# Substitutions in an antibody Fv modelled against 6-carboxy-5,6,7,8-tetrahydropterin synthase

The starting design was an antibody Fv whose complementarity-determining regions (CDRs) lay across loops and helices of bacterial 6-carboxy-5,6,7,8-tetrahydropterin synthase. Binding was never measured, and every structure and outcome described here is a computed prediction.

Target sequence: MGVPVYEVSKEFVFSAAHQIRMHGGKCERLHGHNWRIRVHARAGALDRIGMVIDFADLQKIAAELCARFDHQNMNEVPPFTEVNTTAENLARFFYVEGNRRLAGVDGGRVTVSKVEVWENEGSLAVYREE

Starting design: VH: EVQLVQSGAEVKKPGASVKVSCKASGYTFTYYVIHWVRQAPGQGLEWIGGISIFFEIIKYRRKFQGRVTMTADTSTSTVYMELSSLRSEDTAVYYCTRLVNIRSRIFFDYWGQGTLVTVSS VL: DVQVTQSPSSLSASVGDRVTITCRSSQSLIDFNGKNGLSWYLHKPGKAPQLLIYGASNRASGVPDRFSGSGSGTDFTLTISSLQPEDFATYYCLQTYSDIYTFGQGTKVEIK

Modelled complex:
Amino acid sequence: MGVPVYEVSKEFVFSAAHQIRMHGGKCERLHGHNWRIRVHARAGALDRIGMVIDFADLQKIAAELCARFDHQNMNEVPPFTEVNTTAENLARFFYVEGNRRLAGVDGGRVTVSKVEVWENEGSLAVYREE
Amino acid sequence: EVQLVQSGAEVKKPGASVKVSCKASGYTFTYYVIHWVRQAPGQGLEWIGGISIFFEIIKYRRKFQGRVTMTADTSTSTVYMELSSLRSEDTAVYYCTRLVNIRSRIFFDYWGQGTLVTVSS
Amino acid sequence: DVQVTQSPSSLSASVGDRVTITCRSSQSLIDFNGKNGLSWYLHKPGKAPQLLIYGASNRASGVPDRFSGSGSGTDFTLTISSLQPEDFATYYCLQTYSDIYTFGQGTKVEIK
């Protein structure tokens, strides 16, 4: 029998431009996407009212993180000033920063379990840790 | 106020290693990249390399591969550059500096005060 | 690797003179946004380098307006419109277009 795990998620969209640096310093053209992210929160137990985390609180965390990039050239937004703004690196950024914001919440009961980032409808990157 | 404060001068013998520290304050440490630049006596500025702290990505000039290590300690907001197998030509002032990208313009905005490393037999 | 070469290597000038230093790159430094990966620094013995100009032509905060940068692509110029005694220093250009950054060899400005 498995140990119970509960998971909830919130999805957010922001519009941002980026460009990818190739080896030797050459860049792709700057181009824009409507980025879609989904942040997954997980707990082994529910709180007193039967939730993993209030969706409003998860929404606040994700909205604050997305606000850094909305209507920006992401290559200019720390920590991406020298690191390519790939969907993979964005997923890791949201994962790490989401967990940092959850670390003091409810005794550490809730963690970000994975982050999904869509560069467009057909292109998904996932970051999780095992 | 952004500050980069480096460790004090060092005197080393050939073949030894040196580890120079650079303590950052006044900004979100993990969000910025720190680079290292040196100047040997009578020479120009020479770029060594840099570290992206958030992503743990390091790059350096090929001439330093195998001899240079860069690390960061997020609990103390400190970057370290270690240079091994020291030679007399490694005698230089070593600077840490912060990289920024503002409106697609990349440059070094703040610099540490410099650390003199002297390698003498 | 992208090479940048400064000219002249040194010069002597009097207070009040107009000074021009050039930086030439082995390849274009323009990115797809039309921005140049070229910056200028002032360095005095015993002090940290100081940013003067970024993106070829943008004066950094606190830098006197006698300093200006111009040029694009492969050819860049730093101009000091009226040299002051405190401008005695070595000047460096830096390319940050490529993933391996390269300083010019420096231009020493000596006050007569």

Residues are numbered sequentially along each chain, not by an antibody convention.

Heavy-chain Y31, F54 and F55 gathered around target P79, covering a largely nonpolar surface formed by its loop and neighbouring helical residues. Nearby, target E82 formed hydrogen bonds with heavy-chain H35 and light-chain Y101 and a salt bridge with heavy-chain K59. CDR-H3 met the region around target E76, while CDR-L1 rested on the target loop from C27 to R29.

Each mutant was compared with its parent, the best design up to that point.

## Mutant 1: heavy-chain S52→W and S104→K

Together, heavy-chain S52→W and S104→K were predicted to destabilize the complex greatly. In CDR-H2, S52 had only grazed target V83, whereas S104 in CDR-H3 had hydrogen-bonded to target N73 and E76. The mutant could not be placed reliably. Tryptophan may have been too bulky, or lysine too long to reproduce serine's bonds, but the effects were not separated.

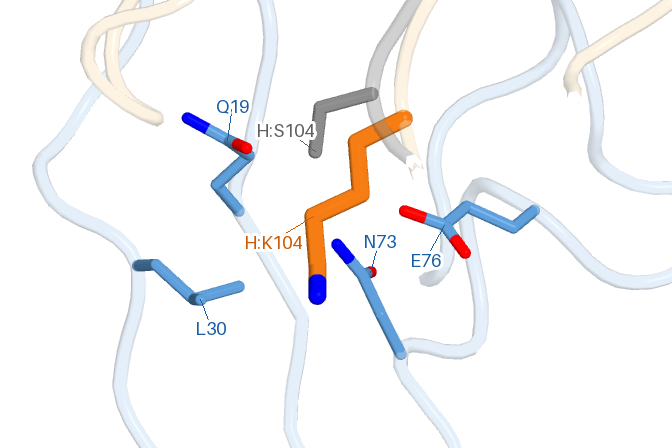
Heavy-chain S104→K is laid onto the parent's pose near target Q19, L30, N73 and E76, with the old side chain gray, the new one orange and target residues blue. Dashes in these pictures mark polar contacts in a single prediction; the discussion ignores those that don't recur across predictions.

## Mutant 2: heavy-chain F54→I

Heavy-chain F54→I, in CDR-H2, was predicted to be strongly destabilizing. The phenylalanine had lain against target P79, F93, V96 and E97, and with isoleucine no dependable arrangement emerged. Both side chains are hydrophobic, which suggested that this surface needed the reach and flat face of a ring.

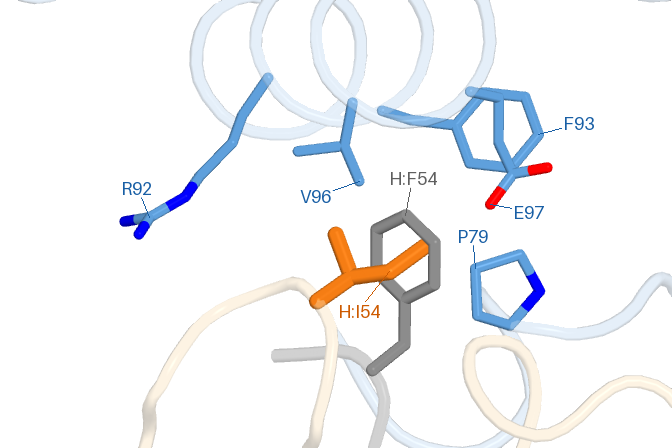
Heavy-chain F54→I is shown with target P79, R92, F93, V96 and E97.

## Mutant 3: heavy-chain Y31→E

For heavy-chain Y31→E, in CDR-H1, the prediction was a large destabilization. Tyrosine had packed against target R68, P78, P79, F93 and E97 and hydrogen-bonded to E97. The mutant's placement was uncertain, but glutamate probably gave up that packing while bringing a negative charge toward an acidic partner.

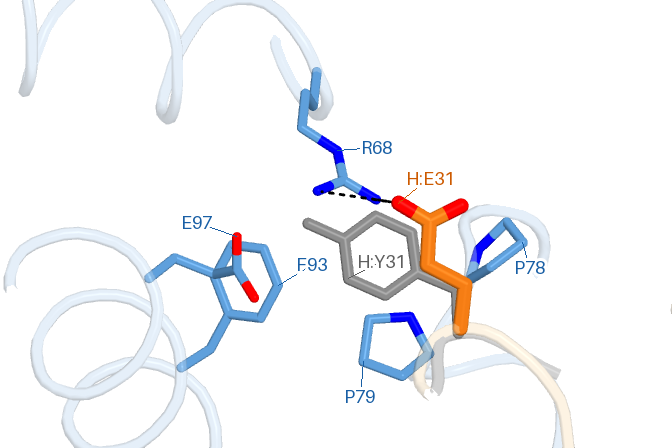
Heavy-chain Y31→E is shown among target R68, P78, P79, F93 and E97.

## Mutant 4: heavy-chain I106→D and light-chain F32→G

Combining heavy-chain I106→D with light-chain F32→G was predicted to destabilize the complex severely. The CDR-H3 isoleucine had brushed target R21 and T81, and the CDR-L1 phenylalanine had covered target C27, E28 and R29. With no trustworthy structure for the mutant, the cost of the new charge could not be distinguished from that of the missing ring.

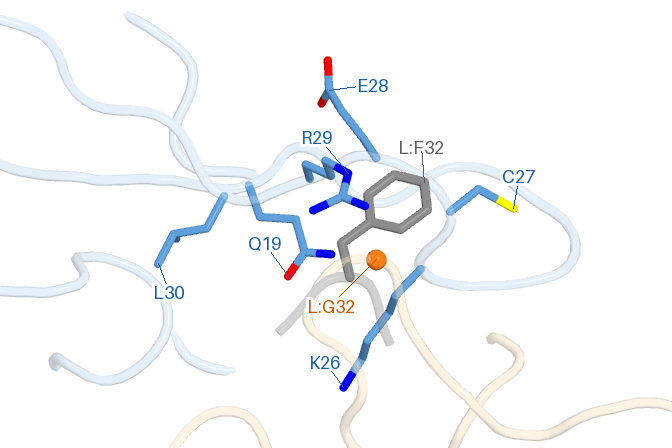
Light-chain F32→G appears beside target Q19 and K26 through L30.

## Mutant 5: heavy-chain N101→S

Heavy-chain N101→S, in CDR-H3, sharply destabilized the predicted complex. Asparagine had hydrogen-bonded to the backbone of target N75 and rested against target E76 and T81. Serine is also polar but may have been too short to span these partners, although the mutant's contacts could not be established.

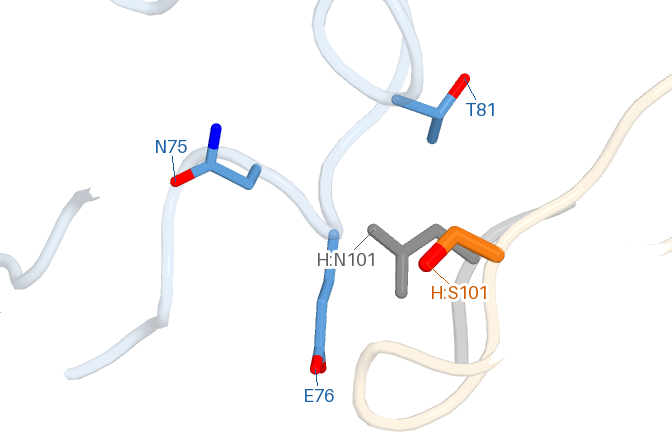
Heavy-chain N101→S is shown with target N75, E76 and T81.

## Mutant 6: heavy-chain I102→P and light-chain F32→G

Heavy-chain I102→P with light-chain F32→G was predicted to stabilize the complex. In CDR-H3, the isoleucine's marginal contact with target E76 disappeared, as did the packing of heavy-chain N101 on that residue. Proline found no steady partner, though it may have stiffened the loop. In CDR-L1, the ring's packing gave way to a hydrogen bond between the backbones of glycine and target L30, perhaps because glycine allowed a closer approach.

Neither substitution could be credited alone, but tolerance of the glycine here cast suspicion on heavy-chain I106→D in mutant 4. This double mutant replaced the starting design as the parent.

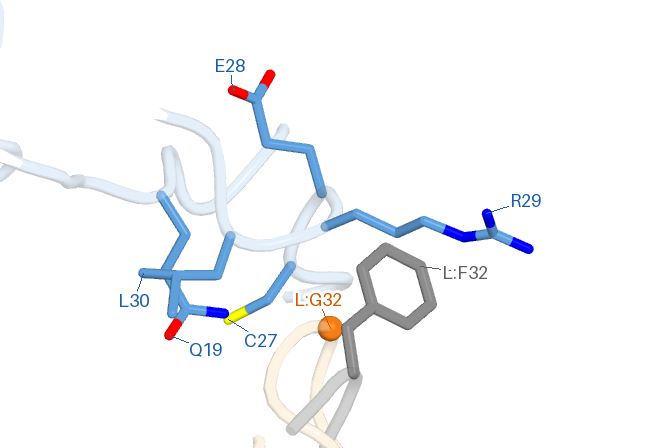
Light-chain F32→G appears beside target Q19 and C27 through L30.

## Mutant 7: light-chain D31→S and N33→F

Light-chain D31→S and N33→F, both in CDR-L1, were predicted to destabilize the complex. Serine lost the aspartate's contact with target C27. Phenylalanine kept the packing on target L30 that asparagine made in the parent, and also reached target Q19 and N73. A nonpolar ring may have suited those amides poorly, or the loss of aspartate may have mattered more.

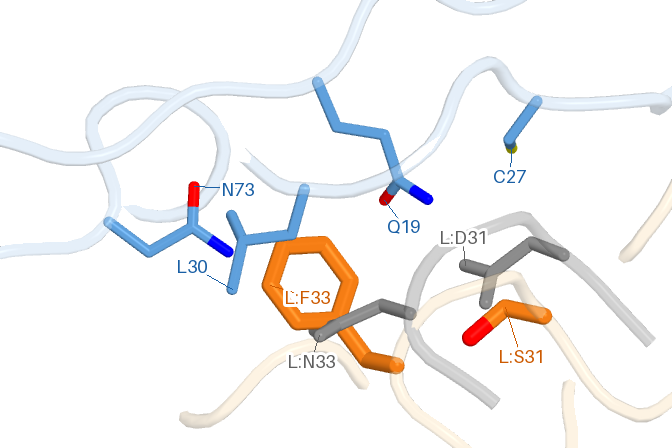
Light-chain D31→S and N33→F are shown with target Q19, C27, L30 and N73.

## Mutant 8: heavy-chain V33→P and F54→D

With heavy-chain V33→P and F54→D, the complex was predicted to be far less stable. V33 in CDR-H1 had packed against target E82, and F54 against the patch around target F93. No reliable binding mode remained. Aspartate was a poor chemical match for that patch, in keeping with the ring preference inferred from mutant 2, but proline might also have distorted CDR-H1.

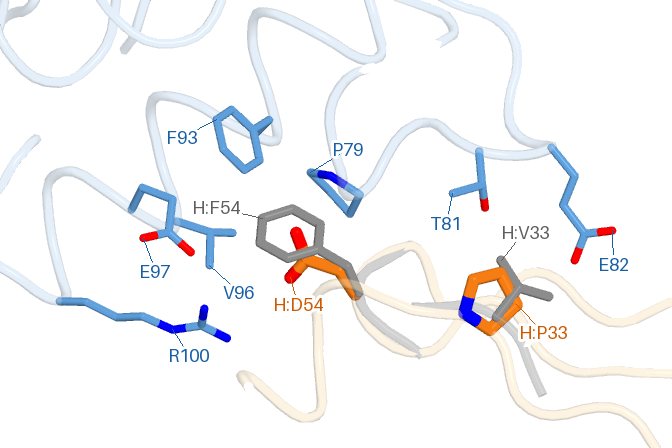
Heavy-chain V33→P and F54→D are shown with target P79, T81, E82, F93, V96 and E97.

## Mutant 9: heavy-chain F107→P

Heavy-chain F107→P, in CDR-H3, was predicted to stabilize the complex. Neither side chain made steady contact with the target, yet the Fv shifted. Heavy-chain P102 now met target T81, light-chain Y97 hydrogen-bonded to target E28, and light-chain S98 touched target M22. In exchange, heavy-chain I57, K59 and N101 lost their respective interactions with target V83, E82 and N75.

The benefit was presumably indirect, with proline restricting the backbone to a more suitable loop shape. The substitution was carried forward.

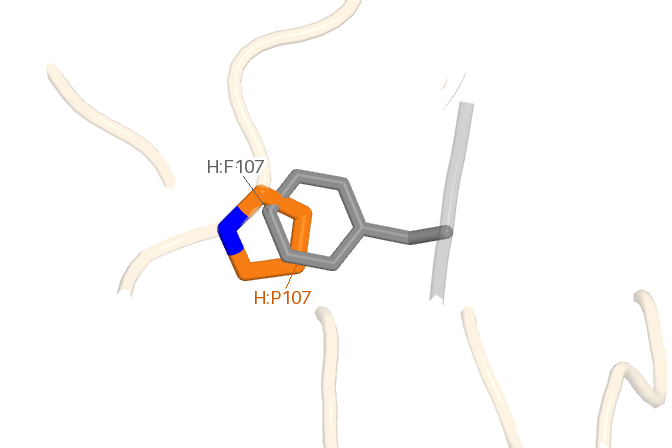
Heavy-chain F107→P is shown with the old binder laid onto the new pose and no target residue close enough to draw.

## Mutant 10: heavy-chain R103→Y

Heavy-chain R103→Y left the predicted stability essentially unchanged. Both side chains merely skimmed target E76, so this CDR-H3 position seemed to contribute little. As the pose shifted, light-chain Y97 traded its bond to target E28 for packing and a backbone hydrogen bond at target G25, and light-chain S98 left target M22. The parent was retained.

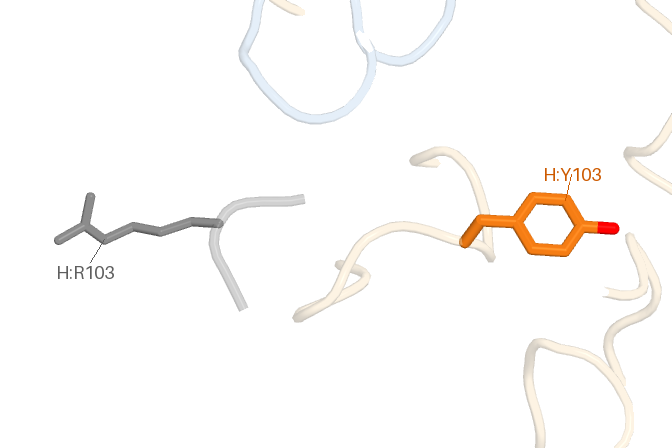
Heavy-chain R103→Y is shown with the old binder laid onto the new pose and no target residue within drawing range.

## Mutant 11: light-chain K35→Y

Light-chain K35→Y, in CDR-L1, was predicted to be roughly neutral. Lysine's salt bridge with target E76 vanished and tyrosine found no lasting contact, while light-chain Y97 and S98 rearranged as in mutant 10. Either the bridge was worth little, as is common for exposed ion pairs, or the rearrangement compensated. The substitution was not kept.

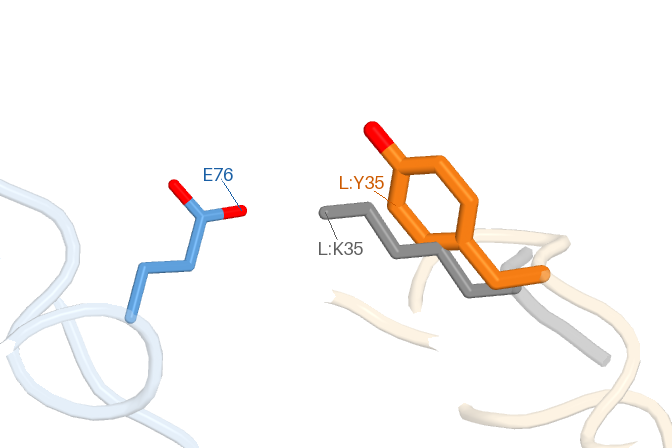
Light-chain K35→Y is shown beside target E76.

## Mutant 12: heavy-chain F55→L

Heavy-chain F55→L was predicted to destabilize the complex greatly. This CDR-H2 ring had spanned target P79, F80 and V83 in the loop and target N89 in a helix. With leucine, the Fv had no well-defined position. As at heavy-chain position 54, a smaller aliphatic group apparently could not replace an aromatic face.

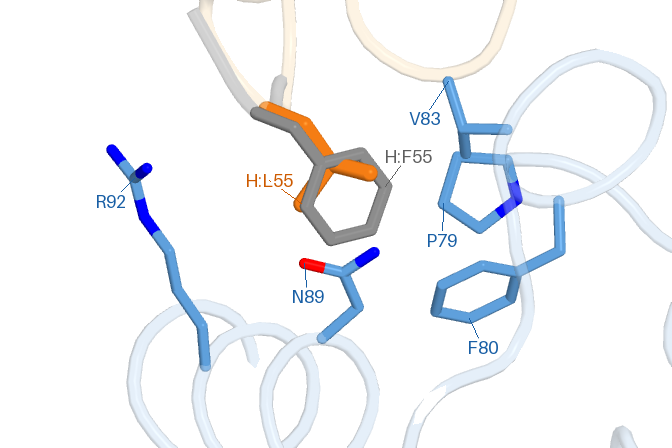
Heavy-chain F55→L is shown with target P79, F80, V83, N89 and R92.

## Mutant 13: heavy-chain Y31→R

Heavy-chain Y31→R brought a large predicted destabilization and left the binding geometry unresolved. Arginine could in principle have paired with target E97, the tyrosine's hydrogen-bond partner, but would also have approached the positive target R68. Since both charges had fared badly here, loss of the ring's packing was a plausible common cause.

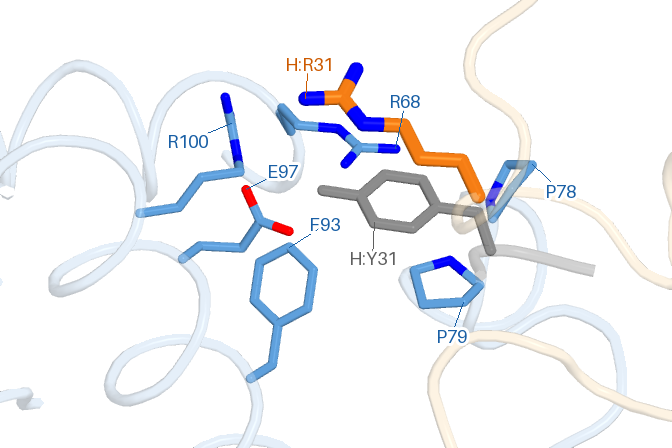
Heavy-chain Y31→R is shown among target R68, P78, P79, F93, E97 and R100.

## Mutant 14: light-chain Y101→R

Light-chain Y101→R, in CDR-L3, was predicted to stabilize the complex. A hydrogen bond to target E82 became a salt bridge, plausibly supplying the countercharge lost when heavy-chain K59 disengaged in mutant 9.

The pose also moved, so the bridge may not have been the whole explanation. Heavy-chain N101 gained a hydrogen bond to the backbone of target T81 and packing on target E82, while heavy-chain R103 came near the like-charged target R21. The contacts gained in mutant 9 were lost. This mutant became the parent.

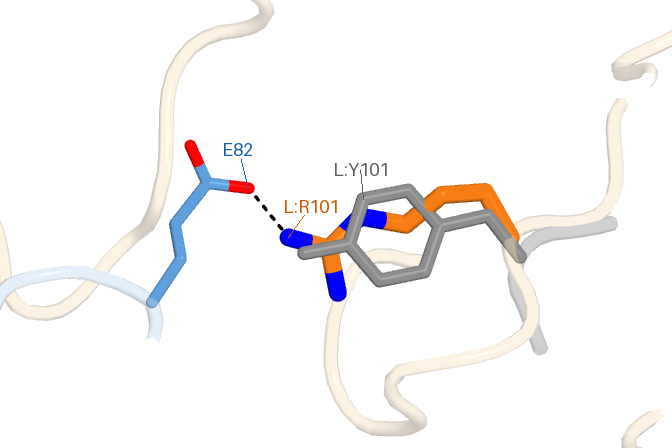
Light-chain Y101→R is shown beside target E82.

## Mutant 15: heavy-chain Y31→L

Heavy-chain Y31→L was predicted to be severely destabilizing, and no credible pose was found. Leucine offered neither a flat ring for the target's P78, P79 and F93 nor a hydroxyl for its E97. Hydrophobicity alone appeared insufficient.

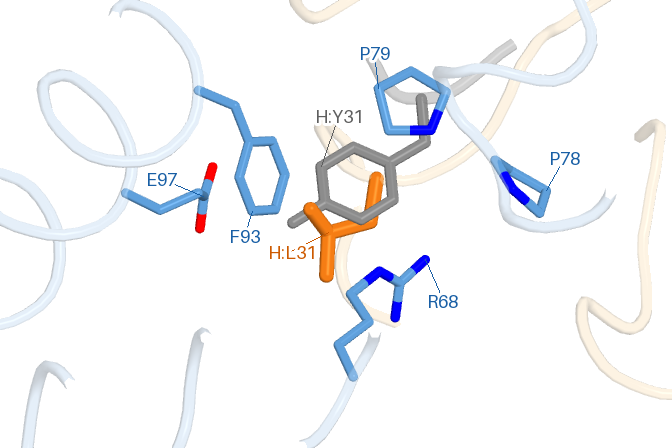
Heavy-chain Y31→L is shown among target R68, P78, P79, F93 and E97.

## Mutant 16: heavy-chain Y31→N

Heavy-chain Y31→N was predicted to destabilize the complex. Of the tyrosine's partners, asparagine kept only target P78, and a new hydrogen bond from the backbone of heavy-chain F55 to target R92 evidently did not compensate. The contacts did not explain why the penalty was milder than for the other replacements of this tyrosine.

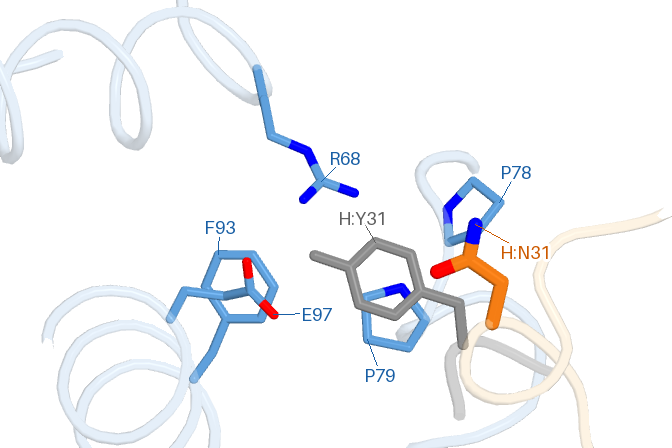
Heavy-chain Y31→N is shown among target R68, P78, P79, F93 and E97.

## The final design: heavy-chain I102→P and F107→P, light-chain F32→G and Y101→R

Mutant 14 was the best design overall. Its interface was modelled with confidence, and its complex was predicted to be far more stable than that of the starting design.

Final design: VH: EVQLVQSGAEVKKPGASVKVSCKASGYTFTYYVIHWVRQAPGQGLEWIGGISIFFEIIKYRRKFQGRVTMTADTSTSTVYMELSSLRSEDTAVYYCTRLVNPRSRIPFDYWGQGTLVTVSS VL: DVQVTQSPSSLSASVGDRVTITCRSSQSLIDGNGKNGLSWYLHKPGKAPQLLIYGASNRASGVPDRFSGSGSGTDFTLTISSLQPEDFATYYCLQTYSDIRTFGQGTKVEIK

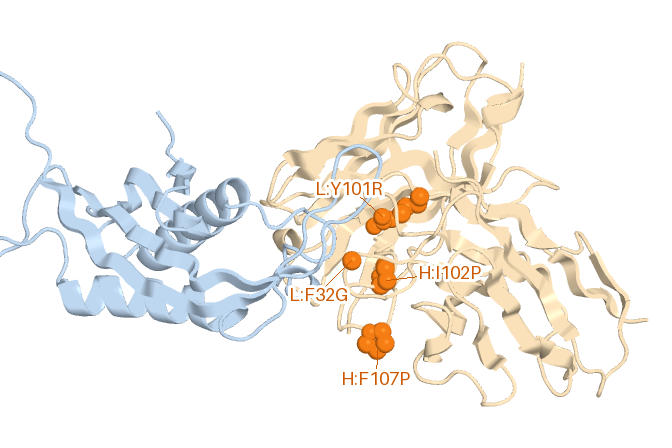
The whole final complex is shown with the target pale blue, the binder pale orange and the side chains that differ from the start as orange spheres.

## What this target wants from a binder

The predictions favored aromatic side chains around target P79: tyrosine at heavy-chain 31, where it also hydrogen-bonded to target E97, and phenylalanine at heavy-chain 54 and 55. Around target E82 they favored hydrogen bonding and a positive charge, supplied by heavy-chain H35 and light-chain R101, with asparagine preferred over serine at heavy-chain 101.

Backbone shape seemed to matter as well. Proline was favored at heavy-chain 107, as was the pairing of proline at heavy-chain 102 with glycine at light-chain 32. Heavy-chain 103 and light-chain 35 each tolerated tyrosine without benefit.

The clearest changes to avoid were aliphatic, charged or small polar replacements in the aromatic cluster, where even conservative substitutions carried large predicted penalties. The paired changes at heavy-chain 52 and 104 and at light-chain 31 and 33 were also disfavored, and aspartate at heavy-chain 106 remained suspect.